Designing a minibinder against the Peptoniphilus head decoration protein

The target is the head decoration protein from Peptoniphilus.

Target sequence: MDNLYAKVGEFKADNLINDIAITPVTKSAKIKKASALERGTILSVDAKGYYKKFNAAASGDAAEKPDCILADDVNNPDEDAFAVAYAKGMFNRKALIFDGELSAAAEEILREKGIFLKDNVEVK

Starting binder: NSEEFYQRLLQFVEQIILIVELLARVFQQRGASSRIIRRLERIIRRLRRIRRRIAQRIIERQQ

Predicted complex (target, then binder):
Amino acid sequence: MDNLYAKVGEFKADNLINDIAITPVTKSAKIKKASALERGTILSVDAKGYYKKFNAAASGDAAEKPDCILADDVNNPDEDAFAVAYAKGMFNRKALIFDGELSAAAEEILREKGIFLKDNVEVK
Amino acid sequence: NSEEFYQRLLQFVEQIILIVELLARVFQQRGASSRIIRRLERIIRRLRRIRRRIAQRIIERQQ
């Protein structure tokens, strides 16, 4: 996939962290083997303590709560792995990766944990 | 202690990455050459690898 992103004059910045004045706080997150997750993925935690991609479309008994934001890509085909996730900080809302649509309730859960979502300032 | 050291180092590297990412975005929007943009991308990827190694040290200290 690197060739698709190496176009002349094109830059692929993730822009995940919104503000340098608020440094993110990190924690470890255990990711089950055979996962492929990208930096900026909102993570939820299952009943066994494994972190996975947050599914905002899940409802009822399957409803999920967002917990943290993955700090680096994970590709762990052969074994479970610990990854770094942001437990607190200020992040660009448009850079987050999850399934479904992020509700106001989900944003409030993140805010209660110390994870604040803002739009990055457009640079010209 | 060594965990506190690595946490401060992680915070420092995060700030550098943010600054370089901002610089790359400004250059791209102002039409900088693809060679300059690709060099900035390589610097960012290298910094992210350094961040990952620092983070692994923190994880090891917590286990």

All structures and binding outcomes here are computational predictions, and none has been measured.

Round 1. Is Q15->R + R45->M in the starting binder predicted to harm or help the complex? Result: It helps. The starting design has no reliable pose, whereas this variant settles onto the target. R15, on the binder's first helix, only grazes target T23, and M45, on the second, makes no lasting contact, so these contacts do not explain the gain. Both changes carry forward into the baseline, the best design so far.

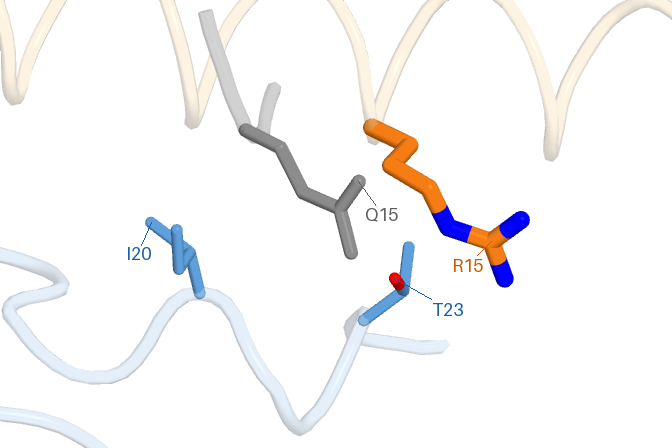
Q15->R near target I20 and T23, with the old side chain gray, the new one orange and target residues blue. Only one of the repeated predictions is pictured each time, with dashes for its possible hydrogen bonds; a bond that most other predictions lack is treated as absent in the text.

Round 2. Is the binder predicted to be worse than the baseline after E14->D + R25->F + Q28->S? Result: Yes, it is worse, and no dependable pose emerges. In the baseline, binder E14 rests against target T23, P24 and Y86 and hydrogen-bonds to Y86. Binder R25 and Q28 bond to the backbone of target D14 and F11, respectively. Aspartate and serine may be too short to keep their bonds, and phenylalanine's side chain cannot form one. The baseline stays.

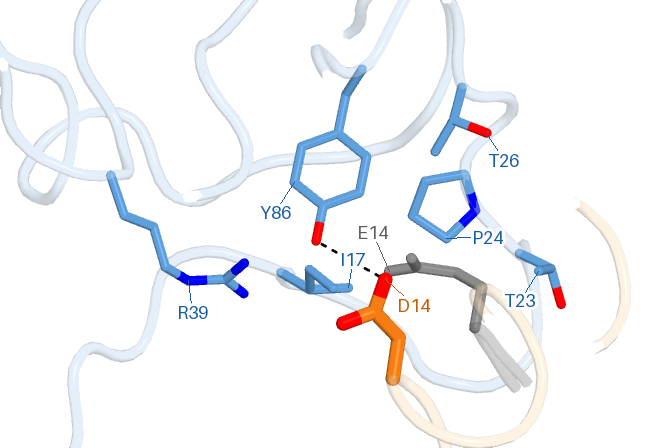
E14->D beside target T23, P24 and Y86.

Round 3. Which is predicted to bind more strongly, the baseline or E14->K + A24->D + E41->D? Result: The baseline, by a wide margin. The variant has no trustworthy pose. Lysine cannot accept a hydrogen bond from target Y86 as binder E14 can. Binder A24 and E41 both lie against target F11, and a new charge at 24 may suit that aromatic ring poorly. The changes cannot be judged separately.

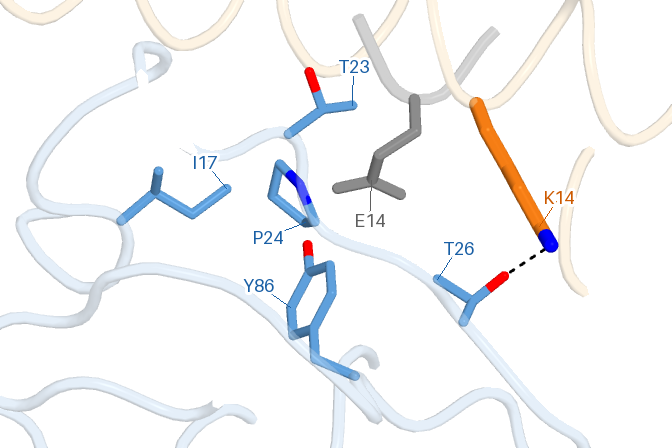
E14->K beside target T23, P24 and Y86.

Round 4. What is the predicted impact of L22->F + E41->D on binding strength? Result: It is about the same. Binder F22 takes over leucine's nonpolar contact with target I20, and D41 still meets target F11, though binder R48 loses touch with target R39. This suggests that D41 alone did not cause the loss in round 3. Neither change is kept.

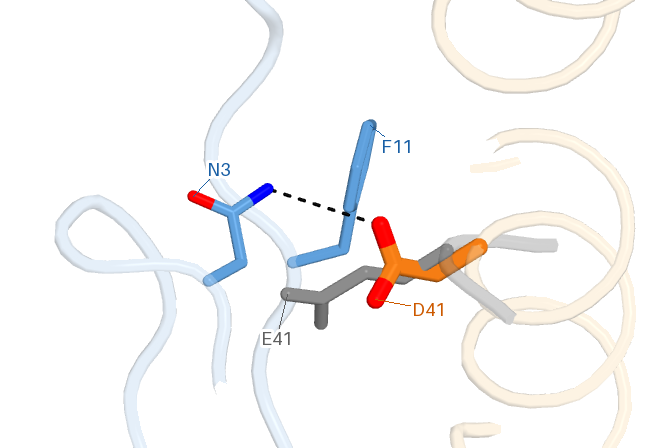
E41->D near target N3 and F11.

Round 5. Would E14->Y + A24->F + R25->L be expected to hold the target more firmly than the baseline does? Result: No, far less firmly, and the variant cannot be placed with confidence. Large rings replace the binder glutamate that bonds to target Y86 and the small alanine against target F11, so crowding is plausible. Leucine also cannot reproduce binder R25's bond to the backbone of target D14.

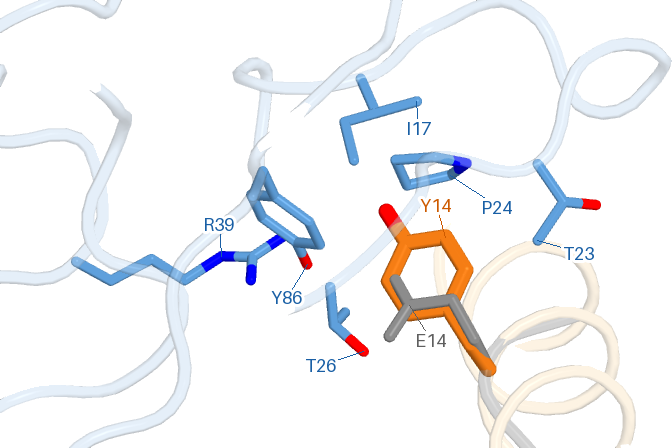
E14->Y near target T23, P24 and Y86, with the variant overlaid on the baseline's pose.

Round 6. Does Q28->L + R51->Y + I59->F help or hurt predicted binding? Result: It hurts, leaving no reliable pose. Although close to the like-charged target R39, binder R51 forms a salt bridge with target D72 and hydrogen-bonds to target Y86 and the A71 backbone. Neutral tyrosine cannot supply that bridge. Leucine at 28 gives up the bond to target F11's backbone, and phenylalanine at 59 adds bulk against target S28 and F82. Any of these could matter.

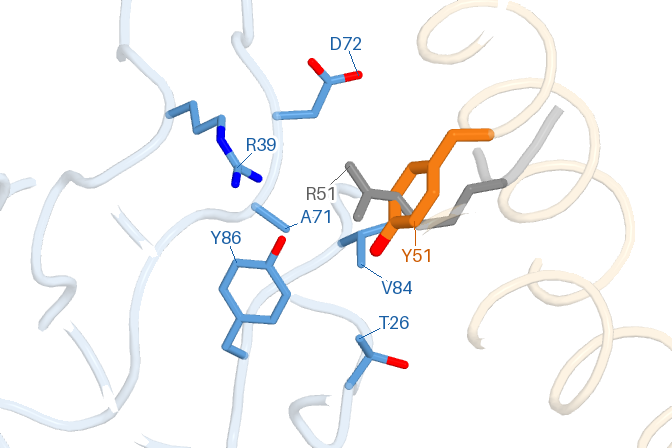
R51->Y among target R39, A71, D72 and Y86.

Round 7. Is E14->R + R15->S + I59->M harmful or helpful to the modelled complex? Result: Very harmful, with no convincing pose. Binder R15 only brushes target T23, and methionine keeps position 59 hydrophobic, as it was against target S28 and F82. Suspicion therefore falls on the charge reversal at binder position 14, beside target Y86, though that change is not tested alone.

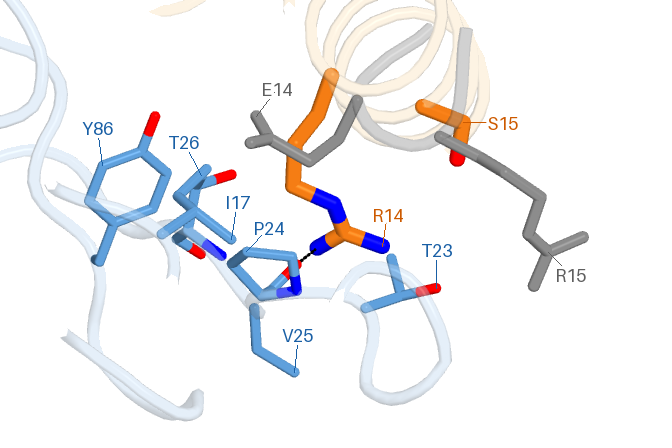
E14->R and R15->S near target T23, P24, T26 and Y86.

Round 8. Does L10->Q make this a worse binder than the baseline in the prediction? Result: No, it is far better. Leucine, on the binder's first helix, scarcely reaches target T26. Glutamine hydrogen-bonds to target T26 and S28 and nestles against T26 and V84, probably because its amide suits this hydroxyl-bearing strand. The pose shifts, letting binder Q7 bond to target T26 and binder Q11 to the target P24 backbone, while binder E21's salt bridge to target R39 is lost. Q10 joins the baseline.

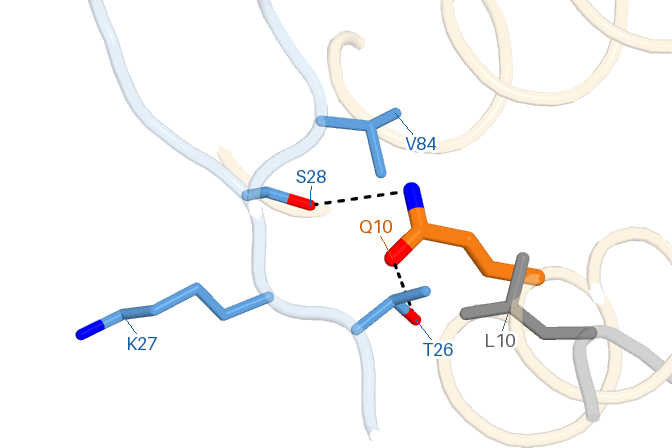
L10->Q beside target T26, S28 and V84.

Round 9. How does L18->I + R42->W + A55->K rank against the baseline in predicted binding? Result: The baseline is much stronger, and the variant lacks a credible pose. Binder L18 lies against target I17 and T23, R42 just skims target V8, and A55 sits against target S28. A long, charged lysine may not fit where alanine does, but the reshaped side chain at 18 or the bulky one at 42 could also contribute.

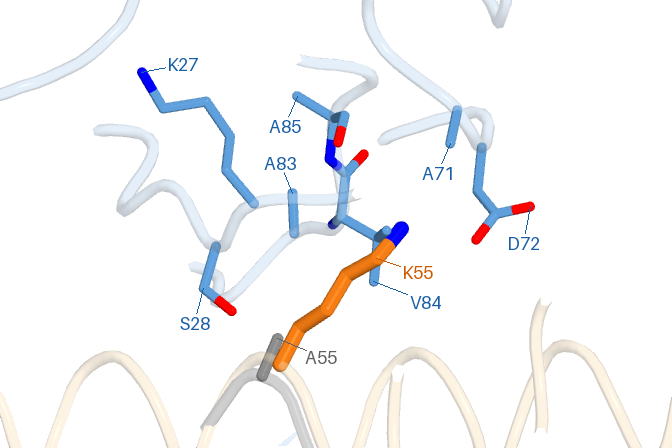
A55->K near target S28, A83 and V84, with the variant overlaid on the baseline's pose.

Round 10. What does F27->Y + I59->W do to predicted binding strength? Result: It falls sharply. Binder position 27 has no persistent target contact before or after. I59, near the end of the second helix, covers target S28, A29, K30 and F82, whereas tryptophan reaches only F82. The pose moves, and binder Q7 and Q10 lose their hydrogen bonds to target T26. The larger ring at 59 is the likelier cause.

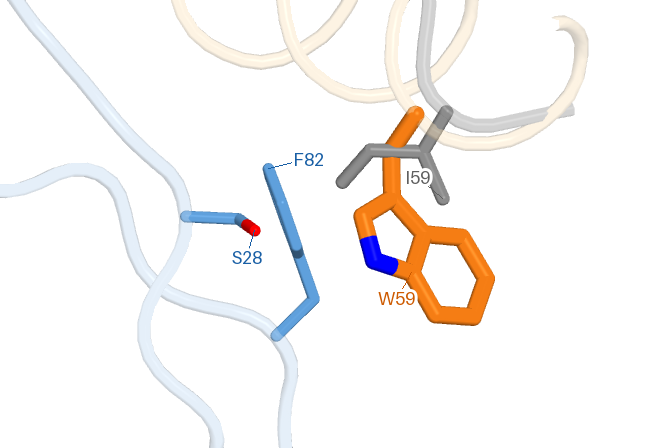
I59->W near target S28 and F82, with the old binder overlaid on the new pose.

Round 11. Is E41->S expected to give a firmer hold on the target than the baseline has? Result: No, about as firm. Glutamate leans on target F11, while the shorter serine just grazes target E10 and F11. Binder A24 picks up contact with F11 as binder M45 and R48 lose it. The acidic side chain seems dispensable, but the baseline is unchanged.

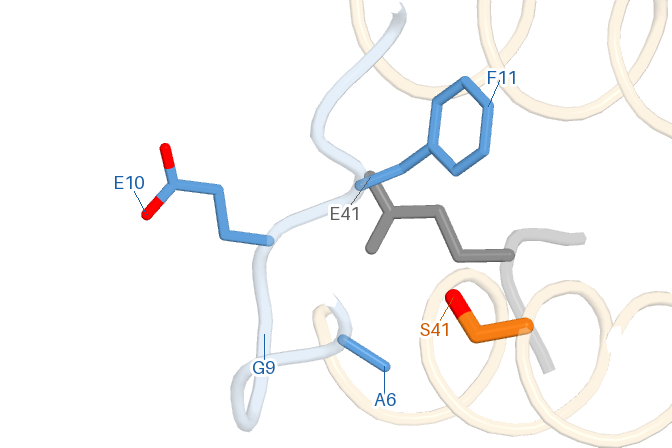
E41->S beside target G9, E10 and F11.

Round 12. In the prediction, does E41->Q help or hurt? Result: Neither. Glutamine keeps the length without the charge and only brushes target E10 and F11. Binder A24 and R25 now meet target F11 in place of binder M45 and R48, and binder Q28 meets target E10. This target loop appears able to trade partners at little cost. The change is not kept.

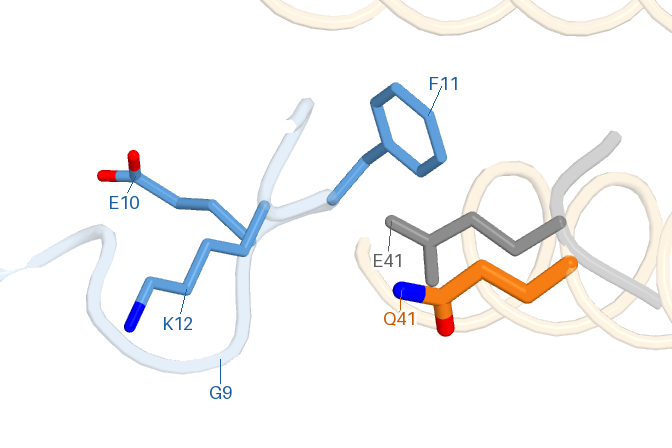
E41->Q beside target E10, F11 and K12.

Round 13. Is A55->V predicted to be harmful or helpful to the complex? Result: Very harmful. Alanine, on the binder's second helix, fits against target S28, whereas valine meets target V84 instead. The binder shifts, Q7 loses its bonds to target T26, and Q10 no longer rests on that residue. This single change suggests that position 55 has little spare room, which also fits the lysine in round 9.

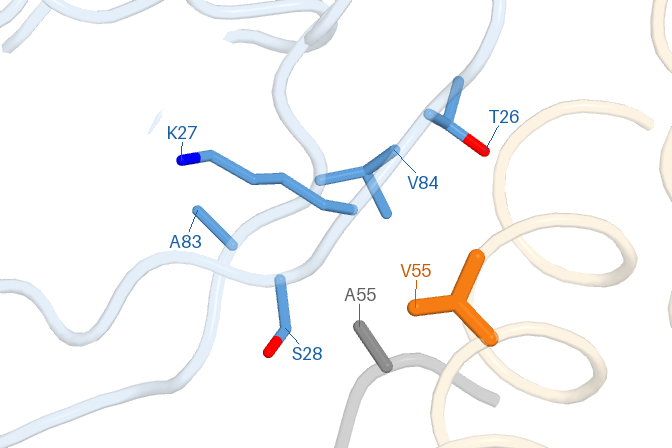
A55->V near target T26, S28 and V84.

Round 14. Is the binder expected to be worse than the baseline after Q11->W? Result: Yes, much worse. Binder Q11 hydrogen-bonds to the backbone of target P24 and T26 and to the T26 side chain. Tryptophan makes none of these bonds and lies against target T23. The pose changes and binder Q7 also loses its bonds to T26, suggesting that the neighboring glutamines hold the helix in place together.

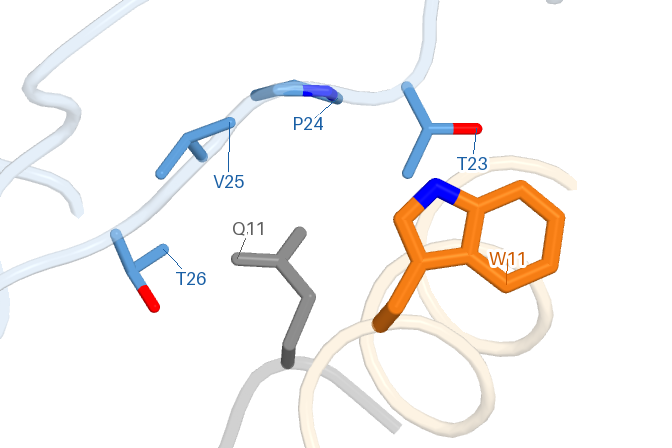
Q11->W beside target T23, P24, V25 and T26.

Round 15. Which binds more strongly in the model, Q11->I or the baseline? Result: The baseline, by far. Isoleucine has no polar group to replace glutamine's bonds to target P24 and T26, and it hardly reaches target T23. Again the binder shifts and its Q7 lets go of target T26. Since a much smaller side chain than tryptophan also loses, the missing amide is a better explanation than bulk alone.

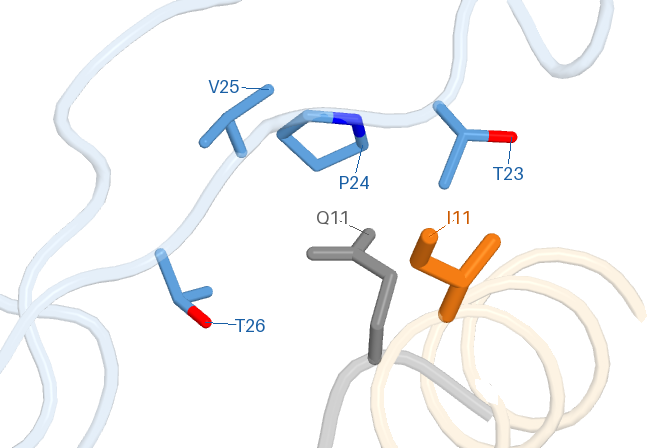
Q11->I beside target T23, P24, V25 and T26.

Round 16. How does N1->S + E41->L + R49->W affect predicted binding strength? Result: It increases. Binder position 1 has no stable target contact either way, and W49 gives up arginine's contact with target L4. L41 stays against target F11, a ring that may prefer leucine to the polar residues tried there. Binder A24, R25 and Q28 engage F11 as binder I44, M45 and R48 release it. A similar exchange brings no gain in round 12, so the cause remains uncertain. All three changes enter the baseline.

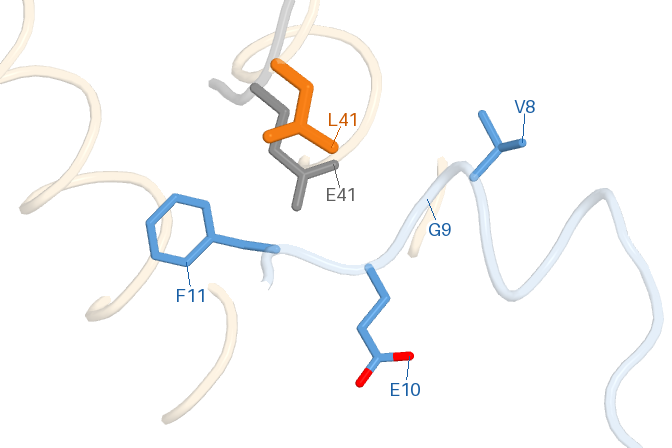
E41->L beside target V8, G9, E10 and F11.

Round 17. Would E14->L + E21->Q + Q56->L hold the target more firmly than the baseline in the prediction? Result: No, much less firmly. Binder L14 keeps contact with target T23 but loses T26 and the hydrogen bond to Y86. Q21 has only glancing contact with target F11, where glutamate rested, and L56 leaves target F82. The pose shifts, costing binder Q10 its bond to target S28. The result fits a need for glutamate at 14 without proving it.

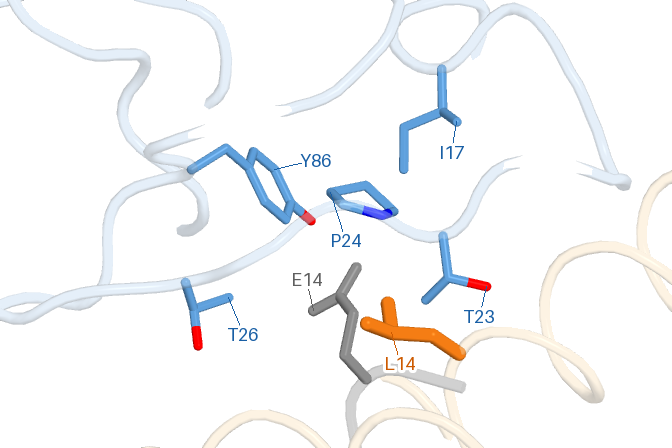
E14->L beside target T23, T26 and Y86.

Round 18. Does Q10->S + Q28->W + Q56->F help or hurt the predicted binding? Result: It hurts greatly. Binder S10 still bonds to target T26 but seems too short to reach S28 and V84. W28 trades the bond to target F11's backbone for contact with target V8, while F56 stays on target F82. The binder moves, and its Q7 and Q11 lose bonds to target T26. The changes share the blame in unknown proportions, and none is kept.

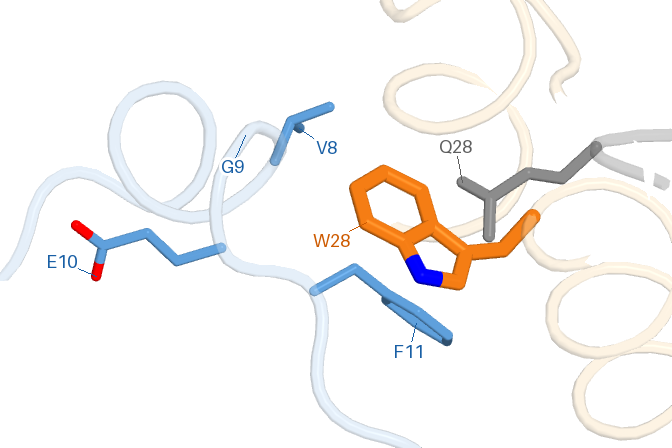
Q28->W near target V8, G9, E10 and F11.

The best design comes from round 16 and carries N1->S + L10->Q + Q15->R + E41->L + R45->M + R49->W. It has a confidently modelled interface and is predicted to bind far better than the starting design.

Final binder: SSEEFYQRLQQFVERIILIVELLARVFQQRGASSRIIRRLLRIIMRLRWIRRRIAQRIIERQQ

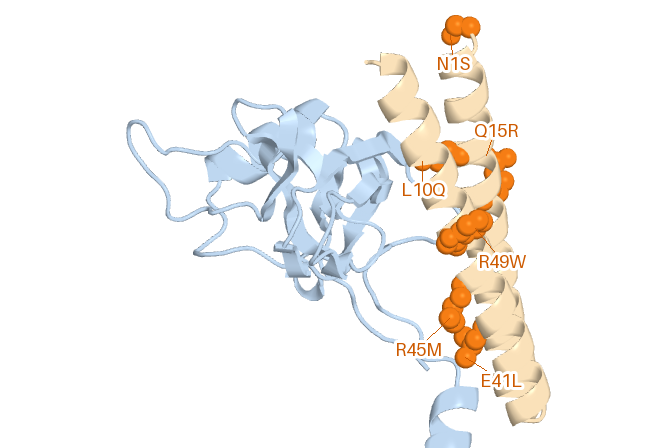
The whole final complex, with the target pale blue, the binder pale orange and the side chains that differ from the start as orange spheres.

Above all, the predictions favor hydrogen bonding along target P24, T26 and S28, supplied by binder Q7, Q10 and Q11. Single changes support glutamine over leucine at 10, and over tryptophan or isoleucine at 11. They also favor a small alanine at binder position 55, against target S28, where even valine appears too large.

With less certainty, because these positions change only alongside others, the predictions favor binder E14 bonding to target Y86, Q28 bonding to the target F11 backbone, and I59 covering target S28 through K30 and F82. Binder R48, R51 and R52 supply positive charge for target D72. Target F11 accepts several side chains at binder position 41, with leucine in the best design. The changes to avoid are nonpolar replacements for the hydrogen-bonding glutamines, extra bulk at 55, and probably large rings at 59 or any substitute for glutamate at 14.